# An antibody Fv against RecX, one mutant at a time

Our starting design is an antibody Fv that lies across a mostly helical face of the regulatory protein RecX, from Actinomycetota.

Target: MAHLKKRGIEDDIAHATIFRLQEAGLINDAEFAKAWTQSRHNSKKLSKRIIAGELRVRGVDQNSIDEALEEIDSEDEYRMAFSLAMKKYATMSRLEADVQIRRIQSLLQRKGFGFDIIGRVIRELDIHSGEQR

Starting design: VH: EVQLVESGGGLVQPGGSLRLSCAASGFTFSDYYMHWVRQAPGKGLEWVASIFQDGGKTYYADSVKGRFTISADTSKNTAYLQMNSLRAEDTAVYYCARPEFPEDPEHDYWGQGTLVTVSS VL: DIQMTQSPSSLSASVGDRVTITCRASQSIALLLAWYQQKPGKAPKLLIYSASKLASGVPSRFSGSRSGTDFTLTISSLQPEDFATYYCQQRLSLPYTFGQGTKVEIK

Predicted structure:
């Protein structure tokens, strides 16, 4: 209970800070929409429709709203895809790099992930495999 | 033994429509992407559209999005490209292709191509 | 989109020459690059997959290499049947973009 109440206060402070930055002109509408959307989704688990309404009430243009909301699904999908890829990768330590990458690509394609997410996962694995070896 | 055969190309006026077919034999469409790639006369290769078999996710190049529709009929082992609102710049040989995959990385497969000419 | 910059656009060579063609990716594509050969009126034929692996039936005079985002196709001793147009293609993400092509002509 005390932990949850403390977290709620920190979230309220973050929301007020984002609002003050916009009022002071230190961030533009697109930057505000992205920061607000991430804060509201992560802290309150609000739906995209509710967050869009909050942004419209604050006068944010529809293009900035659409851009900010699109990123929610993309990051959630990326984290899911990366988790699947890491699990698969761990089973293939004896295989050549090209076989590893192609099997991960094939797995994620069969799971219906978009090619931008798949490419991001593969790119990340290529970087980290060189570092962790 | 794997064969891809395109059909349905021809001459059409701007604003017209054509439907291309890609009949496959020697494999079933499960677990593969099918691609349409085009080549304008004297020009390079351009990816057009892709479909993951099983009626799955479709993808389009920006130049054709909203005008072309890729589909597949797994019971006929055939992919299709419905081309609407055709323009002169859509004139090309259209190939269907199956890319290589982990269990057979040494091969990809291309059809012979079918010519689409968009001219008044 | 990932842009593939291929060079040269054309070259002239004699039978027996060593020929080198390059592609540069605008961003990382890992090793997911293919090389194709295309002769007039024919579909492209896969030569190299995964940057350096020979496709089935491709002669050993063909080889591929990677250095970061730079990729090279080499023909160690050009044969009469190798006069064709060559394309690279990235296979990491759609659109699977191709290089502009390199026409290899008889000198």
């Amino acid at each position: 209970m005390a932990h949850l109440k403390k977290r709620g206060i920190e979230d309220d402070i973050a929301h007020a800070t984002i609002f003050r930055l916009q009022e002071a002109g230190l961030i533009n509408d697109a930057e505000f929409a992205k920061a607000w959307t991430q804060s509201r989704h992560n802290s309150k688990k609000l739906s995209k429709r509710i967050i869009a309404g909050e942004l419209r009430v604050r006068g944010v243009d529809q293009n900035s709203i659409d851009e900010a909301l699109e990123e929610i699904d993309s990051e959630d999908e990326y984290r899911m895809a990366f988790s699947l890829a890491m699990k698969k990768y761990a089973t293939m330590s004896r295989l050549e790099a090209d076989v590893q990458i192609r099997r991960i690509q094939s797995l994620l394609q069969r799971k219906g992930f978009g090619f931008d997410i798949i490419g991001r996962v593969i790119r990340e694995l290529d970087i980290h495999s060189g570092e962790q070896r | 033994e794997v064969q891809l055969v395109e059909s349905g190309g021809g001459l059409v006026q701007p604003g017209g429509s054509l439907r291309l077919s890609c009949a496959a034999s020697g494999f079933t469409f499960s677990d593969y992407y099918m691609h349409w790639v085009r080549q304008a006369p004297g020009k390079g290769l351009e990816w057009v559209a892709s479909i993951f078999q099983d009626g799955g996710k479709t993808y389009y190049a920006d130049s054709v999005k909203g005008r072309f529709t890729i589909s597949a009929d797994t019971s006929k082992n055939t992919a299709y490209l419905q081309m609407n609102s055709l323009r002169a710049e859509d004139t090309a040989v259209y190939y269907c292709a199956r890319p290589e995959f982990p269990e057979d990385p040494e091969h990809d497969y291309w059809g012979q191509g079918t010519l689409v000419t968009v001219s008044s | 989109d990932i842009q593939m910059t291929q060079s040269p656009s054309s070259l002239s060579a004699s039978v027996g020459d060593r020929v080198t063609i390059t592609c540069r990716a605008s961003q990382s594509i890992a090793l997911l690059l293919a090389w194709y050969q295309q002769k007039p009126g024919k579909a492209p034929k896969l030569l190299i997959y995964s940057a350096s692996k020979l496709a089935s039936g491709v002669p050993s005079r063909f080889s591929g290499s990677r250095s970061g985002t730079d990729f090279t196709l080499t023909i160690s001793s050009l044969q009469p049947e190798d006069f064709a147009t060559y394309y690279c293609q990235q296979r990491l993400s759609l659109p699977y973009t191709f290089g502009q092509g390199t026409k290899v002509e008889i000198k």

Residues are numbered sequentially along each chain, and those labelled VH or VL belong to the antibody. Every structure and binding effect here comes from computation, with none measured.

VH Tyr33, VH Tyr59 and VL Leu94 gather around the target's Phe115, while VH Pro102 rests on its Arg102. VL Leu31, Leu32 and Leu92 cover a stretch of RecX that includes Ile101 and Ile122. At the edges, VL Lys53 and Arg66 form salt bridges with the target's Glu96 and Asp126.

## CDR-L3 and CDR-H2

We begin with VL L92R, where the leucine lies against the target's Gly119, Ile122 and Arg123. Predicted affinity falls sharply, and the mutant cannot be placed reliably on RecX. Arginine probably spoils a snug nonpolar fit while bringing positive charge close to Arg123.

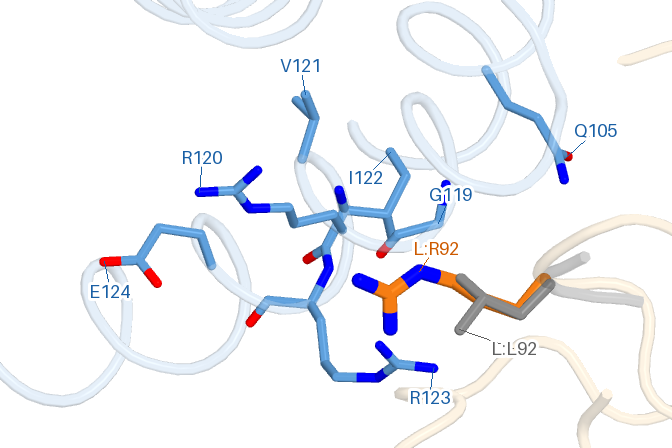
VL L92R is overlaid on the earlier pose near RecX Gly119, Ile122 and Arg123, with the old side chain gray, the new one orange and target residues blue. The close-ups each come from a single predicted structure, whose polar contacts are dashed; some don't hold up in repeat predictions, and the text doesn't count them.

Next is VH K57R in CDR-H2, replacing a lysine with no steady target contact. The modelled interaction gets stronger, making this the running best. The arginine lies against the target's Arg49 despite their like charges. Flat guanidinium groups can stack, which may explain the gain.

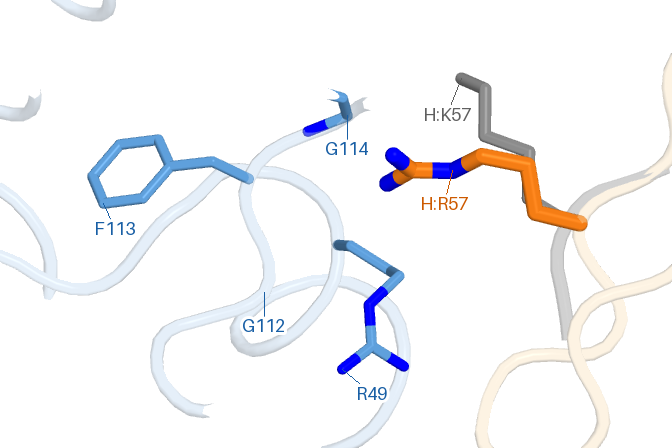
VH K57R is shown near RecX Arg49 and Gly112 to Gly114, with the old binder overlaid on the new pose.

## Around Phe115 and the neighboring loop

The next mutant combines VH Y33V with VL Y49K/L94D/Y96I. VH Tyr33 and VL Leu94 contact the target's Phe115, VL Tyr96 grazes it, and VL Tyr49 brushes RecX Asp98 and Arg102. Predicted affinity drops steeply, with no dependable pose. Shrinking or charging the side chains around Phe115 is a plausible cause, though no single substitution can be blamed.

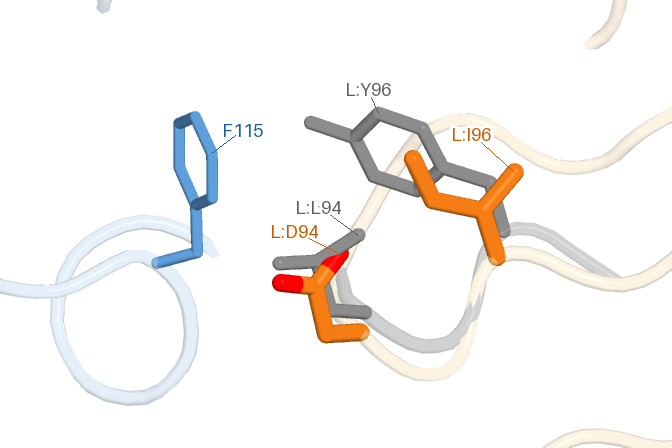
VL L94D/Y96I is overlaid on the earlier pose beside RecX Phe115.

Now take VH F101Y/P102A with VL L92E/Y96R. VH Phe101 skims the target's Gln109 and VH Pro102 meets its Arg102, while the VL pair touches the helix running from Phe115 to Arg123. The modelled interaction is much weaker, and the placement is uncertain. Two new charges on largely nonpolar contacts may be responsible, but the VH substitutions could also contribute.

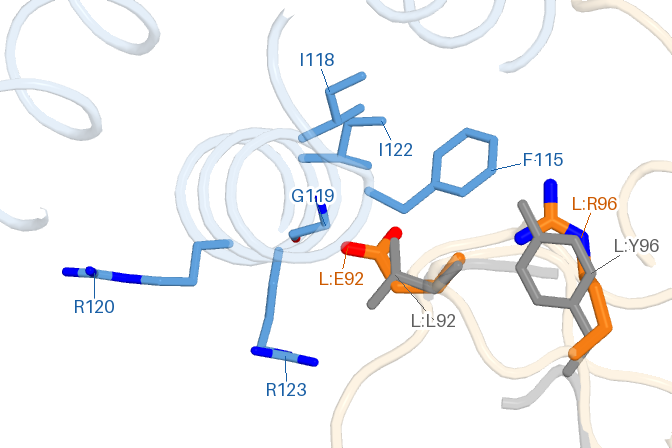
VL L92E/Y96R is overlaid on the earlier pose near RecX Phe115, Gly119, Ile122 and Arg123.

VH R57F replaces the arginine lying against the target's Arg49. Predicted affinity holds about steady, so we keep arginine. The phenylalanine contacts both Arg49 and Gly112 of RecX, suggesting that a broad, flat side chain matters more here than charge.

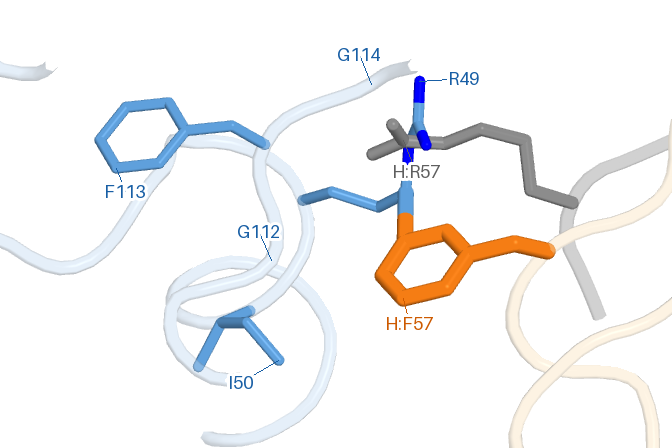
VH R57F is shown beside RecX Arg49 and Gly112.

VH F101E with VL Y96F alters two light contacts, with the target's Gln109 and Phe115 respectively. Predicted affinity rises, and both substitutions enter the running best. VH Glu101 still only skims Gln109, but VL Phe96 now sits firmly against Phe115. Losing the hydroxyl may let the rings fit better, although the two substitutions are not tested apart.

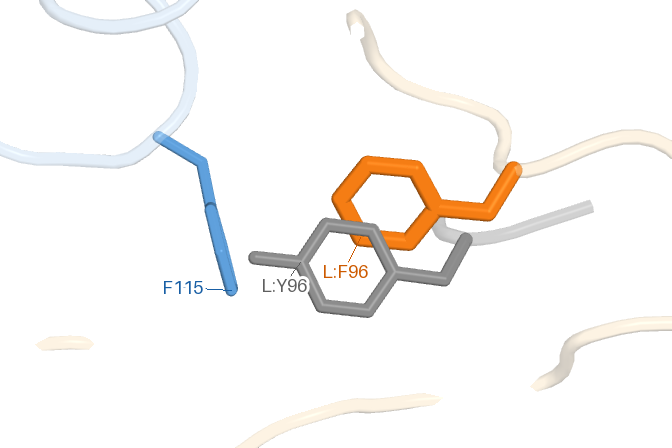
VL Y96F is shown next to RecX Phe115.

In VL S93V, the serine being replaced just reaches the target's Arg123. The modelled interaction is essentially unchanged, and the running best stands. Valine settles against RecX Gly119, a contact apparently too modest to matter.

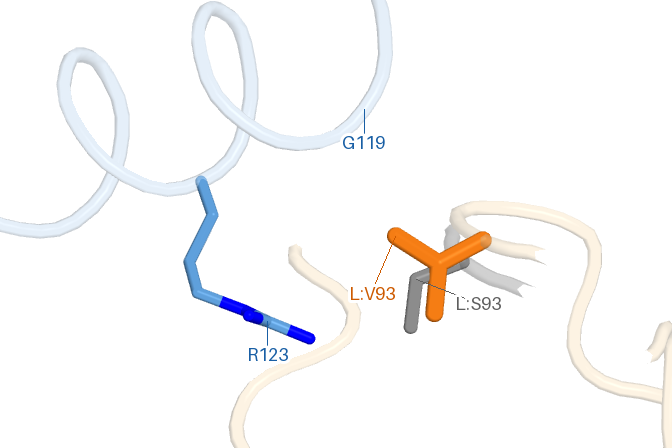
VL S93V is shown with RecX Gly119 and Arg123.

VH S50E changes a small CDR-H2 residue at the fringe of the target's Phe115. Predicted affinity plunges, and no credible pose emerges. A longer, charged side chain probably finds neither room nor enough water beside that ring.

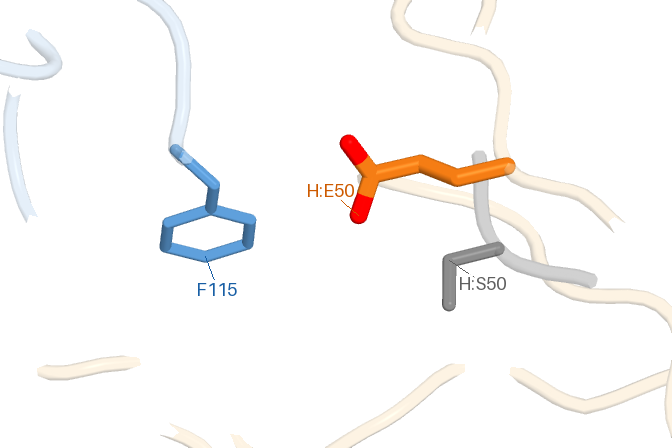
VH S50E is shown near RecX Phe115.

Next comes VH Y33H/F52Y with VL L92W/F96N. On the target, VH Tyr33 now contacts Gln109 and Phe115, VH Phe52 grazes Gln109, VL Leu92 covers Ile122 and its neighbors, and VL Phe96 meets Phe115. The modelled interaction weakens greatly, leaving the pose unresolved. Polar replacements may cost nonpolar contact at Phe115, and tryptophan may be too bulky for the leucine's place.

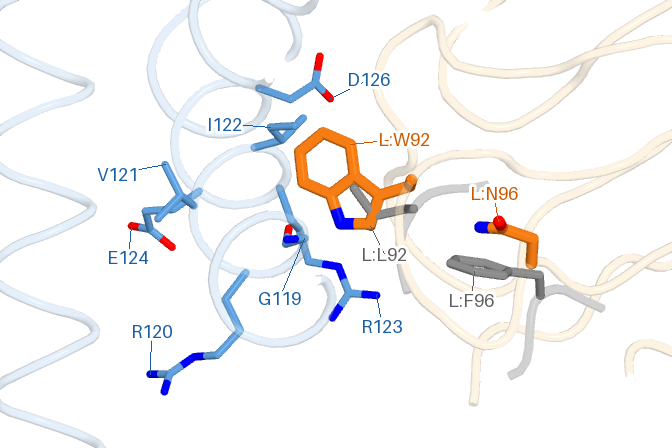
VL L92W/F96N is overlaid on the earlier pose, with RecX Gly119 to Glu124 and Asp126 drawn.

## Polar contacts and the rim

Consider VH F52L/Y59F/P105D with VL K53M. VH Tyr59 lies against the target's Phe115 and hydrogen-bonds to its backbone, VH Phe52 brushes Gln109, and VH Pro105 contacts Arg102. VL Lys53 pairs with RecX Glu96 and touches Asp98. Predicted affinity falls a long way, without a trustworthy pose. The new side chains can make neither that hydrogen bond nor that salt bridge, which may explain part of the loss.

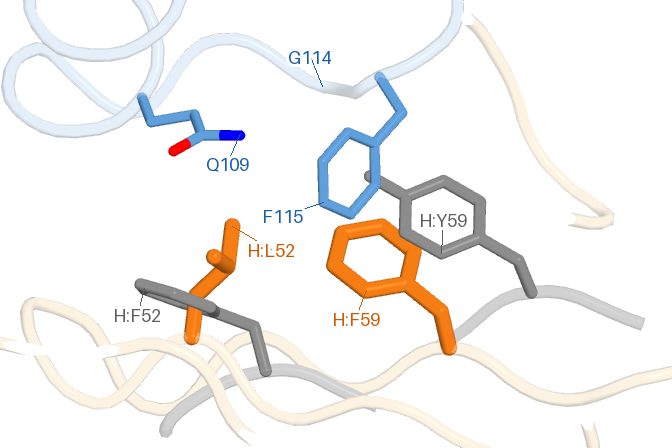
VH F52L/Y59F is shown near RecX Gln109, Gly114 and Phe115.

VH Y59N with VL A30E/K53D/L94Y revisits VH Tyr59 and VL Lys53. It also changes VL Ala30, against the target's Asp126, and VL Leu94, against Phe115. The modelled interaction gets far weaker, and the Fv has no clear placement. Repulsion is a likely contributor, since the new acids would face RecX Asp126 and Glu96.

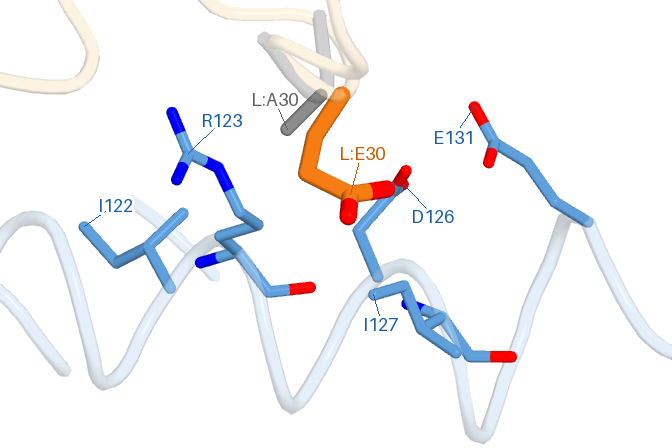
VL A30E is overlaid on the earlier pose near RecX Arg123 and Asp126.

VH E106D shortens a CDR-H3 residue that makes no steady target contact. Predicted affinity hardly moves, and we keep glutamate. The aspartate also stays clear of RecX. Elsewhere, VH Asp54 loses a salt bridge to the target's Arg49, hinting that this pairing is dispensable.

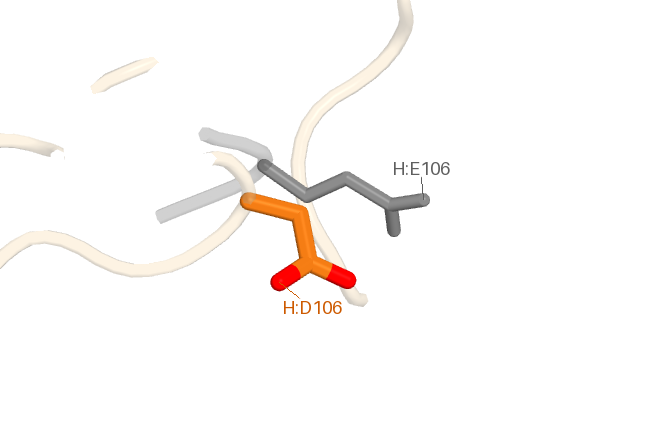
VH E106D is shown with no target residue close enough to be drawn.

In VH D54S/G56S/P99L with VL S93V, we replace that same VH Asp54, along with VH Gly56, which grazes the target's Arg49. VH Pro99 has no steady contact, and VL Ser93 just reaches RecX Arg123. The modelled interaction strengthens, and all four substitutions join the running best.

None of the new VH residues holds a target contact, and VL Val93 only brushes Phe115, Asp116 and Gly119. However, VH Phe52 now rests on RecX Gln109, while VH Arg57 touches Gly114 and hydrogen-bonds to the Gly112 backbone. The gain may come indirectly from CDR-H2 settling differently, but we cannot assign it to one substitution.

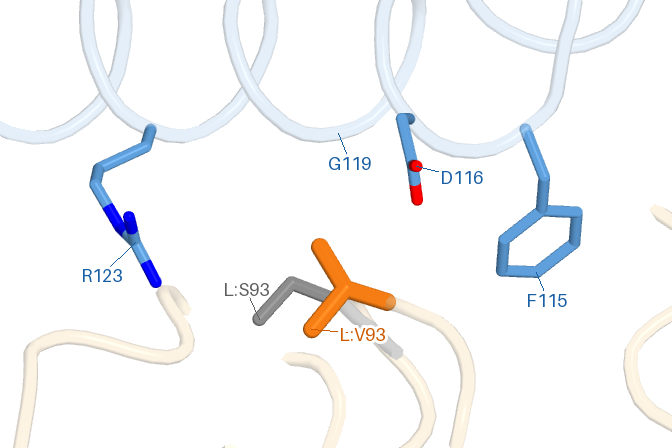
VL S93V is shown with RecX Phe115, Asp116, Gly119 and Arg123.

## CDR-L2 and the central helices

VL K53G removes the side chain that forms a salt bridge with the target's Glu96. Down goes predicted affinity, by a large margin. Glycine makes no steady contact. VH Tyr33 and Phe52 also lose RecX Gln109, although CDR-H3 gains contacts with Gln109 and Ser106. The salt bridge may help position the whole Fv, and glycine's flexibility could add to the loss.

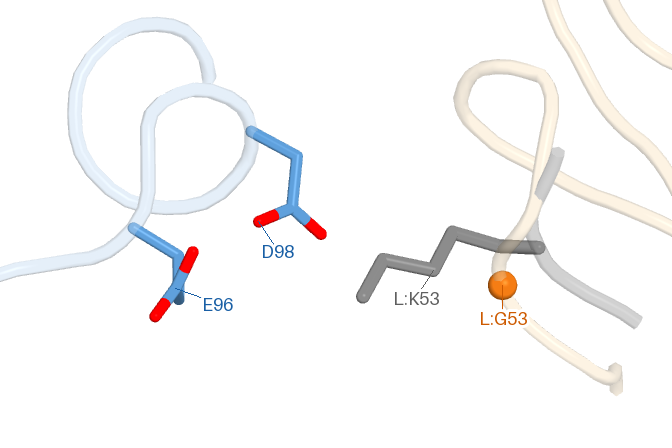
VL K53G is shown near RecX Glu96 and Asp98.

We turn to VH F52Y/P102E with VL L92P/L94F. On the target, VH Phe52 contacts Gln109, and VH Pro102 contacts Arg102, Gln105 and Ser106. VL Leu92 covers Gly119, Ile122 and Arg123, and VL Leu94 meets Phe115. The modelled interaction is much weaker.

VH Glu102 and VL Lys53 gain salt bridges to RecX Arg103 and Asp98 respectively, and VL Phe94 keeps contact with Phe115. But VL Pro92 loses Ile122 and Arg123, and VH Tyr52 leaves Gln109 and merely grazes Arg110. The lost packing probably outweighs the new charge pairs.

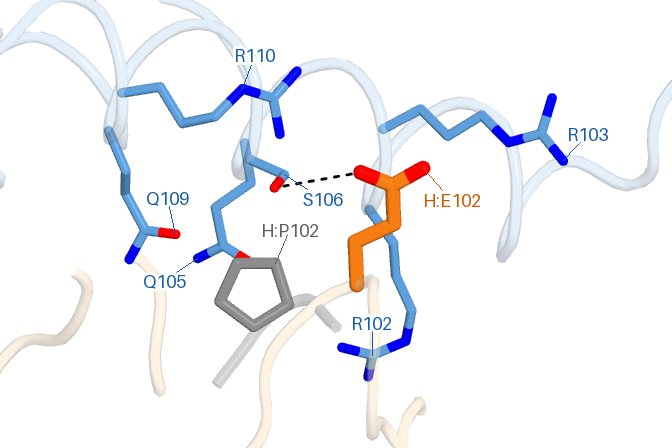
VH P102E is shown among RecX Arg102, Arg103, Gln105 and Ser106.

## What RecX asks of a binder

The best design overall carries VH D54S/G56S/K57R/P99L/F101E and VL S93V/Y96F. Its predicted affinity is far above that of the start, with moderate confidence in the modelled interface.

Final design: VH: EVQLVESGGGLVQPGGSLRLSCAASGFTFSDYYMHWVRQAPGKGLEWVASIFQSGSRTYYADSVKGRFTISADTSKNTAYLQMNSLRAEDTAVYYCARLEEPEDPEHDYWGQGTLVTVSS VL: DIQMTQSPSSLSASVGDRVTITCRASQSIALLLAWYQQKPGKAPKLLIYSASKLASGVPSRFSGSRSGTDFTLTISSLQPEDFATYYCQQRLVLPFTFGQGTKVEIK

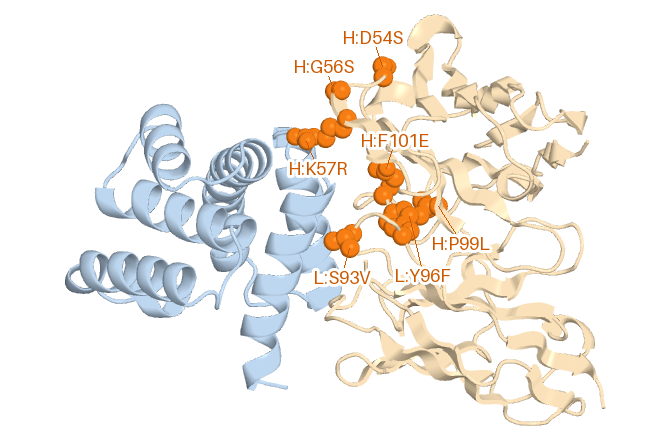
The final complex is shown with RecX pale blue, the Fv pale orange and side chains that differ from the start as orange spheres.

The predictions favor aromatic and nonpolar side chains around the target's Phe115: VH Tyr33 and Tyr59, and VL Leu94 and Phe96, with a small serine at VH 50. They favor leucine at VL 92, which joins VL Leu31 and Leu32 over the Ile101 and Ile122 patch. At VH 57, a flat arginine or phenylalanine suits the loop around RecX Gly112.

Charges work in the models where they meet an opposite partner: VL Lys53 with the target's Glu96, VL Arg66 with Asp126, and VH Glu100 with Arg102, which VH Pro102 and Pro105 also contact. Of these pairs, only the first is tested by substitution.

The predictions argue against putting charge beside Phe115 or at VL 92, removing VL Lys53, or trading close packing for extra salt bridges. Acids facing the target's Glu96 or Asp126 also look unfavorable, though that evidence comes from a combined mutant.